An antibody Fv against an archaeal cupin domain protein

The binder covered a surface of this archaeal cupin domain protein that ran from the N-terminal residues and a short helix, across a largely nonpolar stretch of strand, to a charged patch near the C-terminus. All structures and outcomes here came from computation, and none was measured in an experiment.

Target sequence: MEEILDALQAASSVTKPIMENDRVRVFDAWFKPGVKAAMHSHPDHVIYVLNGGKLKLTTSKGKTQEVDLKAWQAIWMDATSHSAENLGKTDVHLLVVELKA

Starting Fv, each chain numbered sequentially rather than by an antibody scheme: VH: DVQLQESGPSLVKPSQTLSLTCSVTGDSRRRGKYSWIRKFPGNRLEYMGFVKKDGSTSYNPSLKSRISITRDTSKNQYYLDLNSVTTEDTATYYCANIDRSYWGQGTLVTVSA VL: DIVLTQSPATLSVTPGNSVSLSCRASQSIYFLVHWYQQKSHESPRLLIKYVSLLQSGIPSRFSGSGSGTDFTLSINSVETEDFGMYFCQQSYTVHLTFGGGTKLEIK

Co-folded model of the target and the binder:
């Protein structure tokens, strides 16, 4: 029954809104080493990596995936819900473009 | 162009159920969240809850025992039922897609004996 | 519930002057505050999302600022069409709440 909140709601400590219109919502996400974002939802989205590192993503069912992010990568992501943790020693800095469908 | 229109009775007696319909035109999107908000005399706004096109809902805890928000996706209509009303439920009722800032014009419902 | 306290309740202004409207949250809501305008016999109109993101079609004389618990809507050089009610609204929780409103009226 409980609503999974979106990234700006549930991860407001690590996100900052940049722009939004009827088609997209754009924000940055900044993870210092060891920082976590609580479980949150995304529609289909693009991630652009401004500063790379290693994130652990955990789905709502508890499955985990470690991803190595390299600066200047653009990555398509299907709609999903997950938490995130910076496992590395560098800041991870992402530009996120969420698509409104 | 998306338009929302509230319809239903303007007068309801205490203890009855207030039933309203939100008719939506121009929204062909696969996903959507439609909310009900009411404005009391004195301009206080209260969020009542939502239903998504997939049928999932969330309700204001203060109304949870008497509120139901449902939908008919084939008609693109969204429904509010508020049970056991009192004069304190007199308000202008709005339907809205808050995420996209689409609001209906509002409909005044008076609860009076 | 997160309480949003708006002040002043009424603000009288001569067109051409600038004003600021206050919204204070009962707890930190980060940037999850939005501003609406509602004129007589109209539905609410979203002006600003997330503190400071001006919505399409809204005049640039509107702006927002603040963080945490204290937020401000500013109108530079008020025009006659700006008179009406202004509400802040938080979306930090699923249970959305609105401030009590500020009435902006002609002096």
């Amino acid at each position: 029954m409980e609503e999974i909140l979106d990234a700006l709601q549930a991860a407001s400590s690590v996100t900052k809104p940049i722009m939004e219109n009827d088609r997209v919502r754009v924000f940055d996400a900044w993870f210092k080493p060891g920082v976590k974002a609580a479980m949150h939802s995304h529609p289909d989205h693009v991630i652009y990596v401004l500063n790379g590192g290693k994130l652990k993503l955990t789905t709502s069912k508890g499955k985990t995936q470690e991803v190595d992010l390299k600066a200047w990568q653009a990555i398509w992501m299907d709609a999903t819900s997950h938490s995130a943790e910076n496992l590395g020693k560098t800041d991870v800095h992402l530009l996120v473009v969420e698509l409104k469908a | 162009d998306v338009q929302l229109q509230e319809s239903g009775p303007s007068l309801v007696k205490p203890s009855q159920t207030l039933s309203l319909t939100c008719s939506v035109t121009g929204d062909s999107r696969r996903r959507g969240k439609y909310s009900w908000i009411r404005k009391f005399p004195g301009n206080r706004l209260e969020y009542m809850g939502f239903v998504k096109k997939d049928g999932s809902t969330s309700y204001n805890p203060s109304l949870k025992s008497r509120i139901s928000i449902t939908r008919d996706t084939s008609k693109n209509q969204y429904y509010l039922d508020l049970n056991s009303v009192t004069t304190e439920d007199t308000a202008t009722y709005y339907c809205a897609n808050i995420d996209r800032s689409y609001w209906g014009q509002g409909t005044l419902v008076t609860v009076s004996a | 519930d997160i309480v949003l306290t708006q002040s002043p309740a009424t603000l009288s202004v001569t067109p051409g002057n600038s004003v600021s409207l206050s919204c204070r949250a009962s707890q930190s809501i980060y940037f999850l505050v939005h501003w609406y305008q509602q004129k007589s016999h109209e539905s609410p109109r979203l002006l600003i999302k997330y503190v400071s993101l001006l919505q399409s079609g809204i005049p640039s004389r509107f702006s927002g600022s603040g963080s945490g618990t204290d937020f401000t809507l500013s109108i530079n050089s008020v025009e006659t069409e700006d008179f009406g009610m202004y509400f802040c609204q938080q979306s930090y929780t699923v249970h959305l709440t609105f401030g009590g409103g500020t009435k902006l009226e002609i002096k």

At the start, VL lay over target L8, Q9, S12, S13 and the strand from T15 to E20, and also reached E3, L5 and R25. VH met target E3 on one side and D22, K100 and A101 on the other.

The mutant VH R100->D + VL F31->V had lower predicted affinity than the starting design. In CDR-H3, arginine had formed a salt bridge and a backbone hydrogen bond with target D22; aspartate reversed the charge and paired with target K100 instead. In CDR-L1, phenylalanine had covered target L8, S12, T15 and P17, whereas the small valine reached only P17. Either loss could have outweighed the new salt bridge.

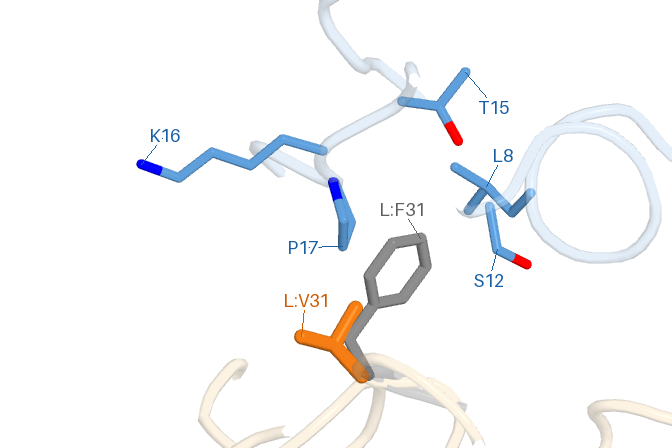
VL F31->V near target L8, S12, T15, K16 and P17, with the old side chain gray, the new one orange and target residues blue. Only one of the repeated predictions is pictured each time, with dashes for its possible hydrogen bonds; only those that persist from model to model count as bonds in the text.

After VL L32->Q + VL K49->H, predicted affinity stood far below that of the starting design. The CDR-L1 leucine had rested against target L8 and Q9, and the framework lysine had formed a salt bridge with target E20. The mutant could not be placed reliably on the target. A polar amide probably suited L8 poorly, and a mostly neutral histidine was a weak substitute for the charge.

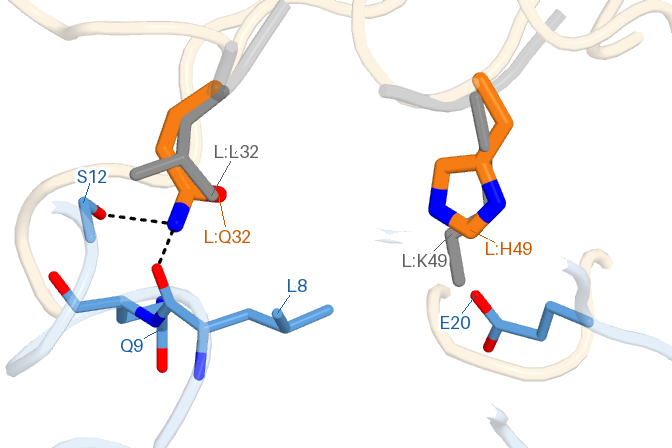
VL L32->Q + VL K49->H with target L8, Q9, S12 and E20.

With VH F50->L + VL L53->P, the modelled complex weakened greatly. VH F50 in CDR-H2 had only grazed target E3, while VL L53 in CDR-L2 had lain against target I18 and M19. No trustworthy binding geometry emerged. Proline has little reach and restricts the backbone, so it may have spoiled that nonpolar contact.

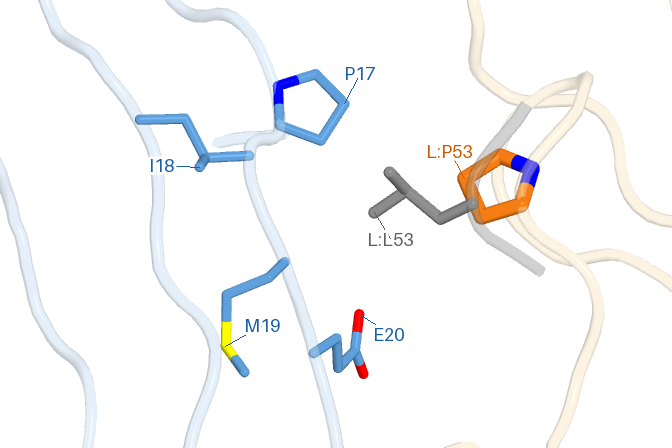
VL L53->P beside target P17, I18, M19 and E20.

For VH S56->I + VL F31->Y, the predicted consequence was a gain in binding. Tyrosine kept the ring contacts with target L8, S12, T15 and P17, added K16, and hydrogen-bonded to T15, probably through its new hydroxyl. In CDR-H2, isoleucine brushed target M1 and E3 where serine had made no lasting contact. VH K33 also gained a salt bridge with E3, while VL V94 lost its hold on that residue. Both edits were carried forward as the best design so far.

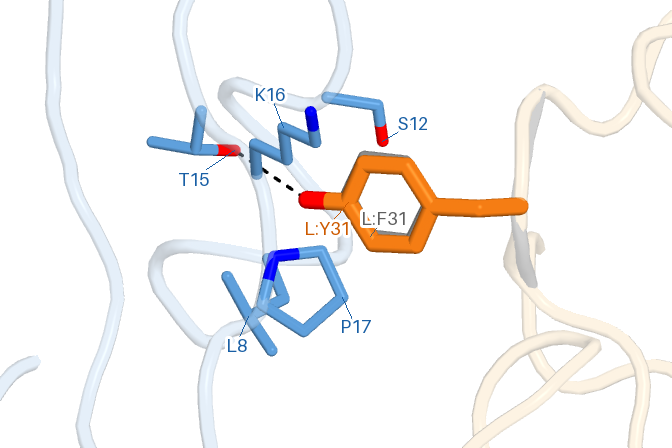
VL F31->Y with target L8, S12, T15, K16 and P17.

Benchmarked against the best design so far, VL Y50->F + VL Y92->L ranked lower for predicted binding. At position 50 in CDR-L2, phenylalanine still lay on target L8 and P17 and against R25, but lacked the hydroxyl to hydrogen-bond with R25. VL K49 also ended up near that like-charged arginine. Position 92 in CDR-L3 only skimmed target L5, Q9 and S12 either way, making the missing hydroxyl at 50 the likelier cause.

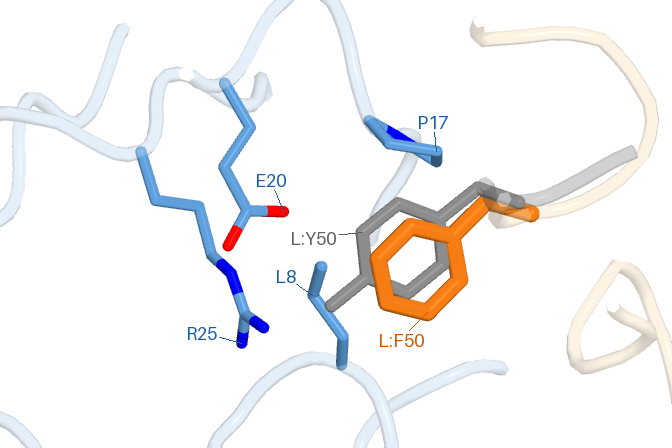
VL Y50->F with target L8, P17, E20 and R25.

The mutant VL L53->P + VL T93->Y had far lower predicted affinity than the best design so far. Proline gave up the leucine's contact with target I18 and M19, and nearby VL Y50 lost its hydrogen bond to target R25. Position 93 in CDR-L3 remained marginal to target Q9. A second large drop with proline, beside a different partner edit, suggested that it disturbed CDR-L2.

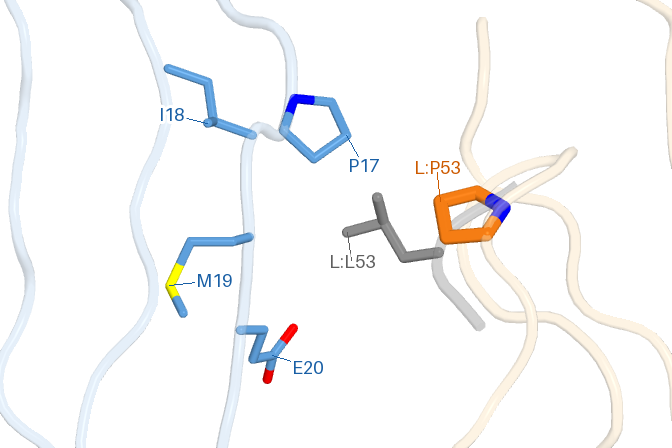
VL L53->P with target P17, I18, M19 and E20.

After VL Y30->L + VL L32->K, computed affinity fell far below that of the best design so far. These CDR-L1 residues had covered the helix region, Y30 on target S12 and S13, and L32 on target L8. The mutant gave no dependable complex to inspect. Like glutamine earlier, lysine brought a polar group to a spot facing leucine, though losing the ring at 30 may also have mattered.

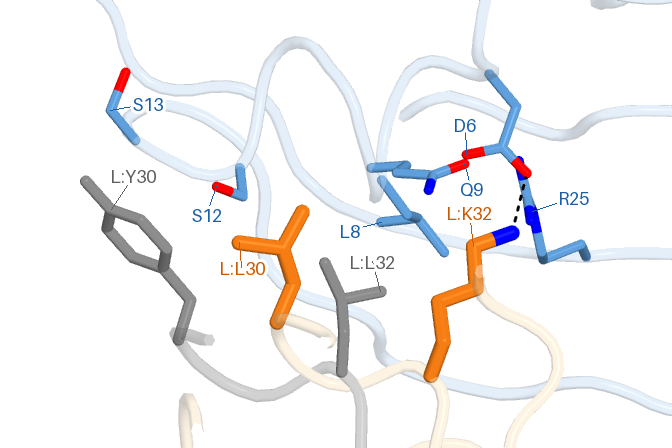
VL Y30->L + VL L32->K near target L8, Q9, S12 and S13.

Owing to VH R29->K + VL V94->R, the modelled complex strengthened. In CDR-L3, valine had scarcely reached target L5. The longer, positive arginine lay against target E2 and L5, formed a salt bridge with E2 and hydrogen-bonded to the E3 backbone, a good match for the acidic N-terminus. In CDR-H1, lysine kept the contact with target A101 and added packing and a backbone hydrogen bond at target K100. VH D99 and VH Y102 also made hydrogen bonds to target K100 and D22, respectively. With gains at both ends, neither edit could take sole credit, and both were kept.

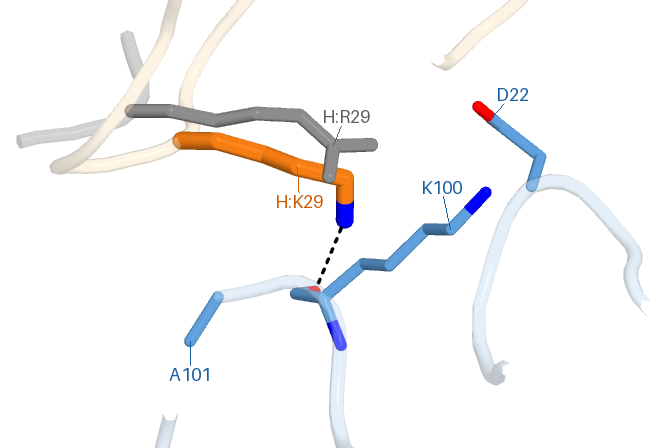
VH R29->K with target D22, K100 and A101.

For VL Y31->H + VL L53->G, the prediction was a loss of binding against the updated design. The smaller histidine touched only target K16 and P17, giving up L8, S12 and the hydrogen bonds to T15. Glycine had no side chain to replace the leucine on target P17, I18 and M19, and VL Y50 lost its bond to target R25. Both edits left less of the strand covered.

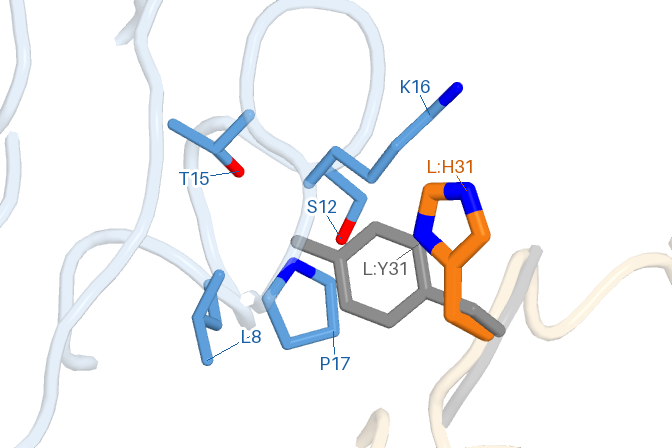
VL Y31->H with target L8, S12, T15, K16 and P17.

Set against the best design so far, VH R31->I + VL L53->Y ranked lower for predicted binding. Tyrosine touched target P17 and I18 and hydrogen-bonded to the P17 backbone, but missed M19, and VL K49 no longer packed against target E20. The larger ring seemed to fit less well than leucine. In CDR-H1, position 31 lost its backbone hydrogen bond with target A101, leaving isoleucine in only faint contact.

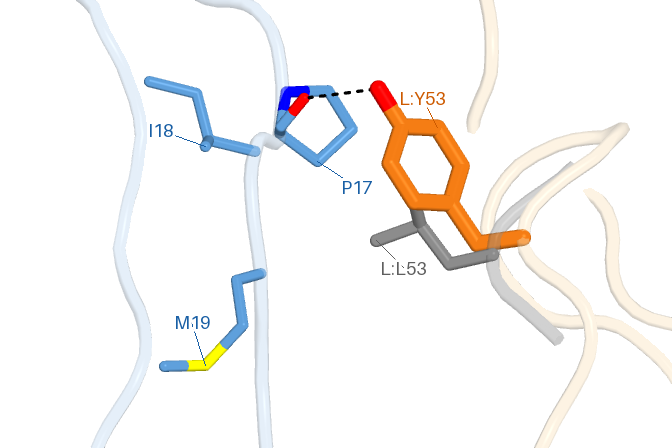
VL L53->Y with target P17, I18 and M19.

The mutant VH Y102->W + VL Y31->K had lower predicted affinity than the best design so far. In CDR-H3, tyrosine had packed against and hydrogen-bonded to target D22; the bulkier tryptophan, lacking a hydroxyl, made no stable contact. The salt bridge from VH R100 to D22 also went. Lysine at VL 31 retained only target P17, suggesting that a flexible chain could not replace the broad tyrosine ring.

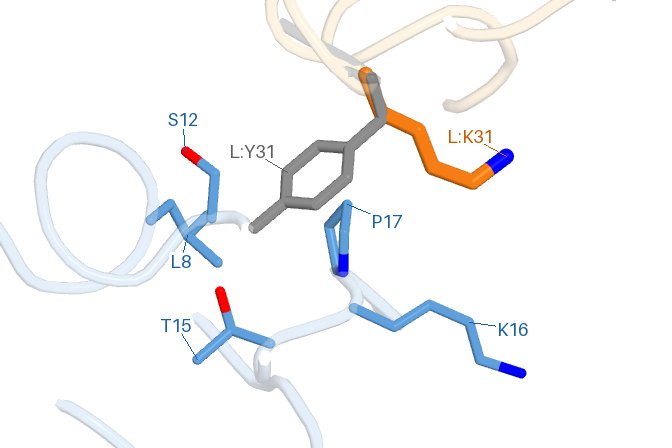
VL Y31->K with target L8, S12, T15, K16 and P17.

After VH K33->L + VL Y50->L, predicted affinity stood far below that of the best design so far. Leucine at VH 33 in CDR-H1 had no charge to sustain the salt bridge with target E3. Leucine at VL 50 kept target L8 and P17 but lost the tyrosine's hydrogen bonds to E20 and R25. Farther off, VH K29 let go of target K100 and A101, and VH R100 lost its salt bridge with D22. Stripping polar partners from two separate patches probably explained the size of the drop.

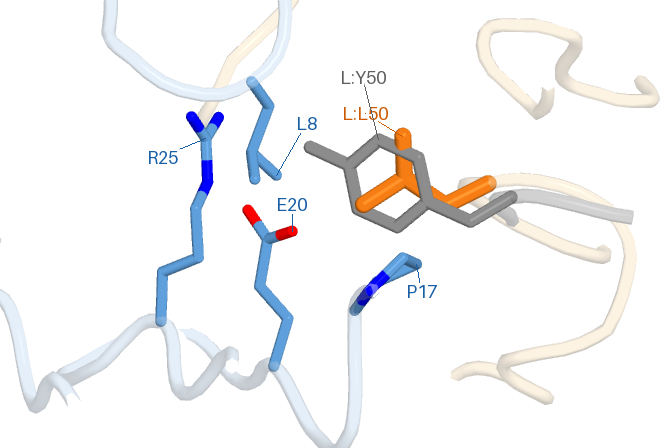
VL Y50->L with target L8, P17, E20 and R25.

With VL Y50->L + VL S91->M, the modelled complex weakened. This time leucine at 50 touched only target P17. Position 91 in CDR-L3 kept its hydrogen bond to target Q9, which used the binder's backbone and so did not require serine. VH again lost bonds to target K100 and D22. The smaller drop hinted that removing VH K33 had added to the previous one, although no mutant isolated it.

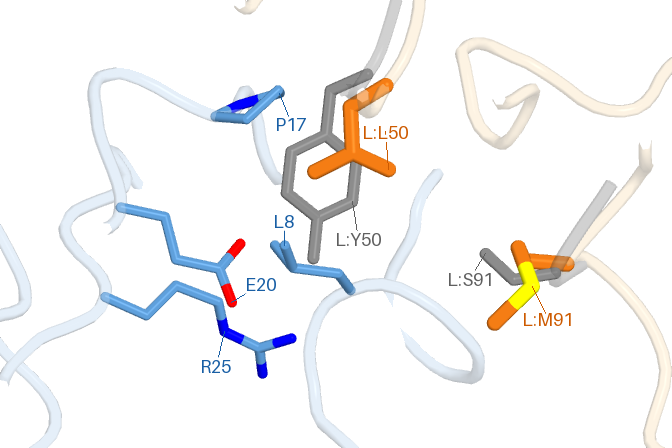
VL Y50->L + VL S91->M with target L8, P17, E20 and R25.

For VH R31->T + VL Y50->Q, the predicted consequence was a large loss of binding. The mutant settled into no credible pose, so its contacts could not be read. Glutamine can form hydrogen bonds but lacks the ring that had spanned target L8, P17 and R25. Threonine may also have disturbed the backbone bond between VH 31 and target A101.

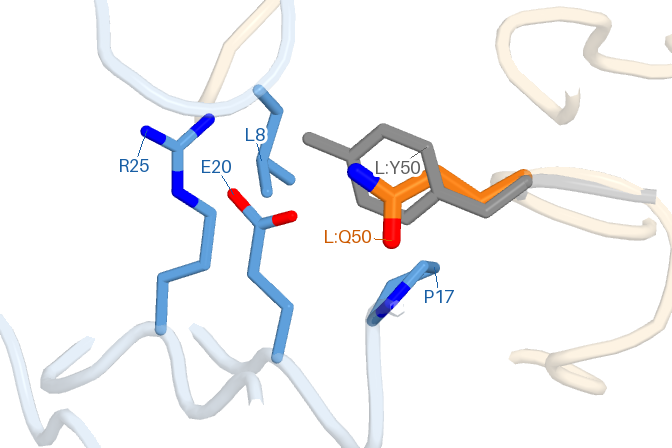
VL Y50->Q, laid onto the earlier design's pose, with target L8, P17, E20 and R25.

Benchmarked against the best design so far, VH K52->N + VH S58->G ranked higher for predicted binding. In CDR-H2, asparagine exchanged the lysine's salt bridge with target E3 for a hydrogen bond, while position 58 stayed out of contact. VH I56 now packed against target M1 and E3. VH R100 gained a hydrogen bond to the target D22 backbone, and VH K29 lost its bond to K100. With VH K33 already pairing with E3, a second lysine may have been unnecessary, and the smaller side chains may have let the loop settle closer. Both edits were carried forward.

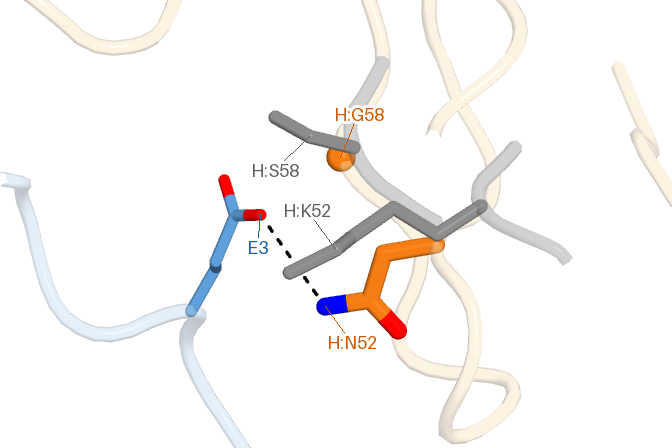
VH K52->N + VH S58->G near target E3.

The mutant VH Y34->W + VL H95->N had far lower predicted affinity than the best design so far. Neither position, in CDR-H1 and CDR-L3 respectively, had a stable target contact before or after, and only the hydrogen bond from VH N52 to target E3 disappeared. The contacts did not explain so large a drop; altered packing inside the Fv was one possibility.

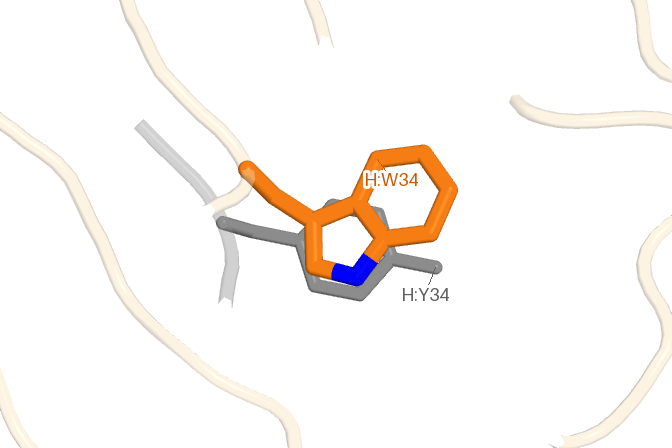
VH Y34->W, with no target residue close enough to be drawn.

The best design overall combined VH R29->K + VH K52->N + VH S56->I + VH S58->G + VL F31->Y + VL V94->R. Its predicted binding was far better than that of the start, and its interface was modelled with confidence.

Final Fv: VH: DVQLQESGPSLVKPSQTLSLTCSVTGDSKRRGKYSWIRKFPGNRLEYMGFVNKDGITGYNPSLKSRISITRDTSKNQYYLDLNSVTTEDTATYYCANIDRSYWGQGTLVTVSA VL: DIVLTQSPATLSVTPGNSVSLSCRASQSIYYLVHWYQQKSHESPRLLIKYVSLLQSGIPSRFSGSGSGTDFTLSINSVETEDFGMYFCQQSYTRHLTFGGGTKLEIK

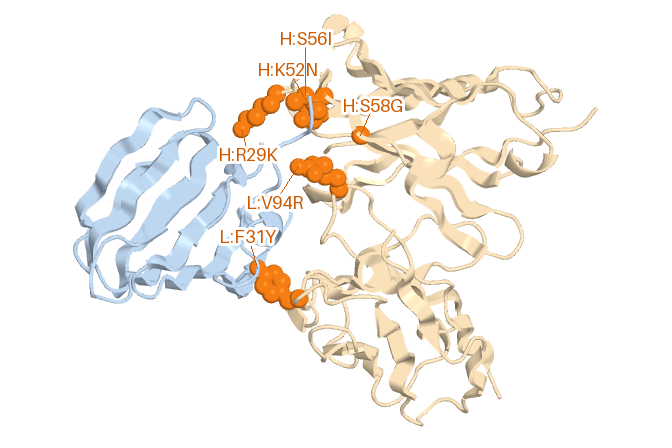
The whole final complex, with the target pale blue, the binder pale orange and side chains that differ from the start as orange spheres.

At the centre of this surface, the predictions favored tyrosines at VL 31 and VL 50, whose rings covered target L8 and P17 while their hydroxyls could reach T15, or E20 and R25. They favored leucines at VL 32, against target L8, and VL 53, against P17 to M19, with VL Y30 over target S12 and S13 and VL K49 paired with E20.

At the acidic N-terminus, they favored a positive partner for each glutamate, VL R94 for target E2 and VH K33 for E3, supported by a neutral hydrogen bond from VH N52 and packing from VH I56. At the other end, they favored VH R100 and VH Y102 as hydrogen-bond donors to target D22, with VH K29 against A101.

They disfavored replacing either central tyrosine, putting polar or charged residues at VL 32, placing proline, glycine or tyrosine at VL 53, and reversing the charge at VH 100. Even VH Y34 and VL H95, out of contact, seemed best left alone. Since every mutant carried two edits, these preferences for single positions remained inferences.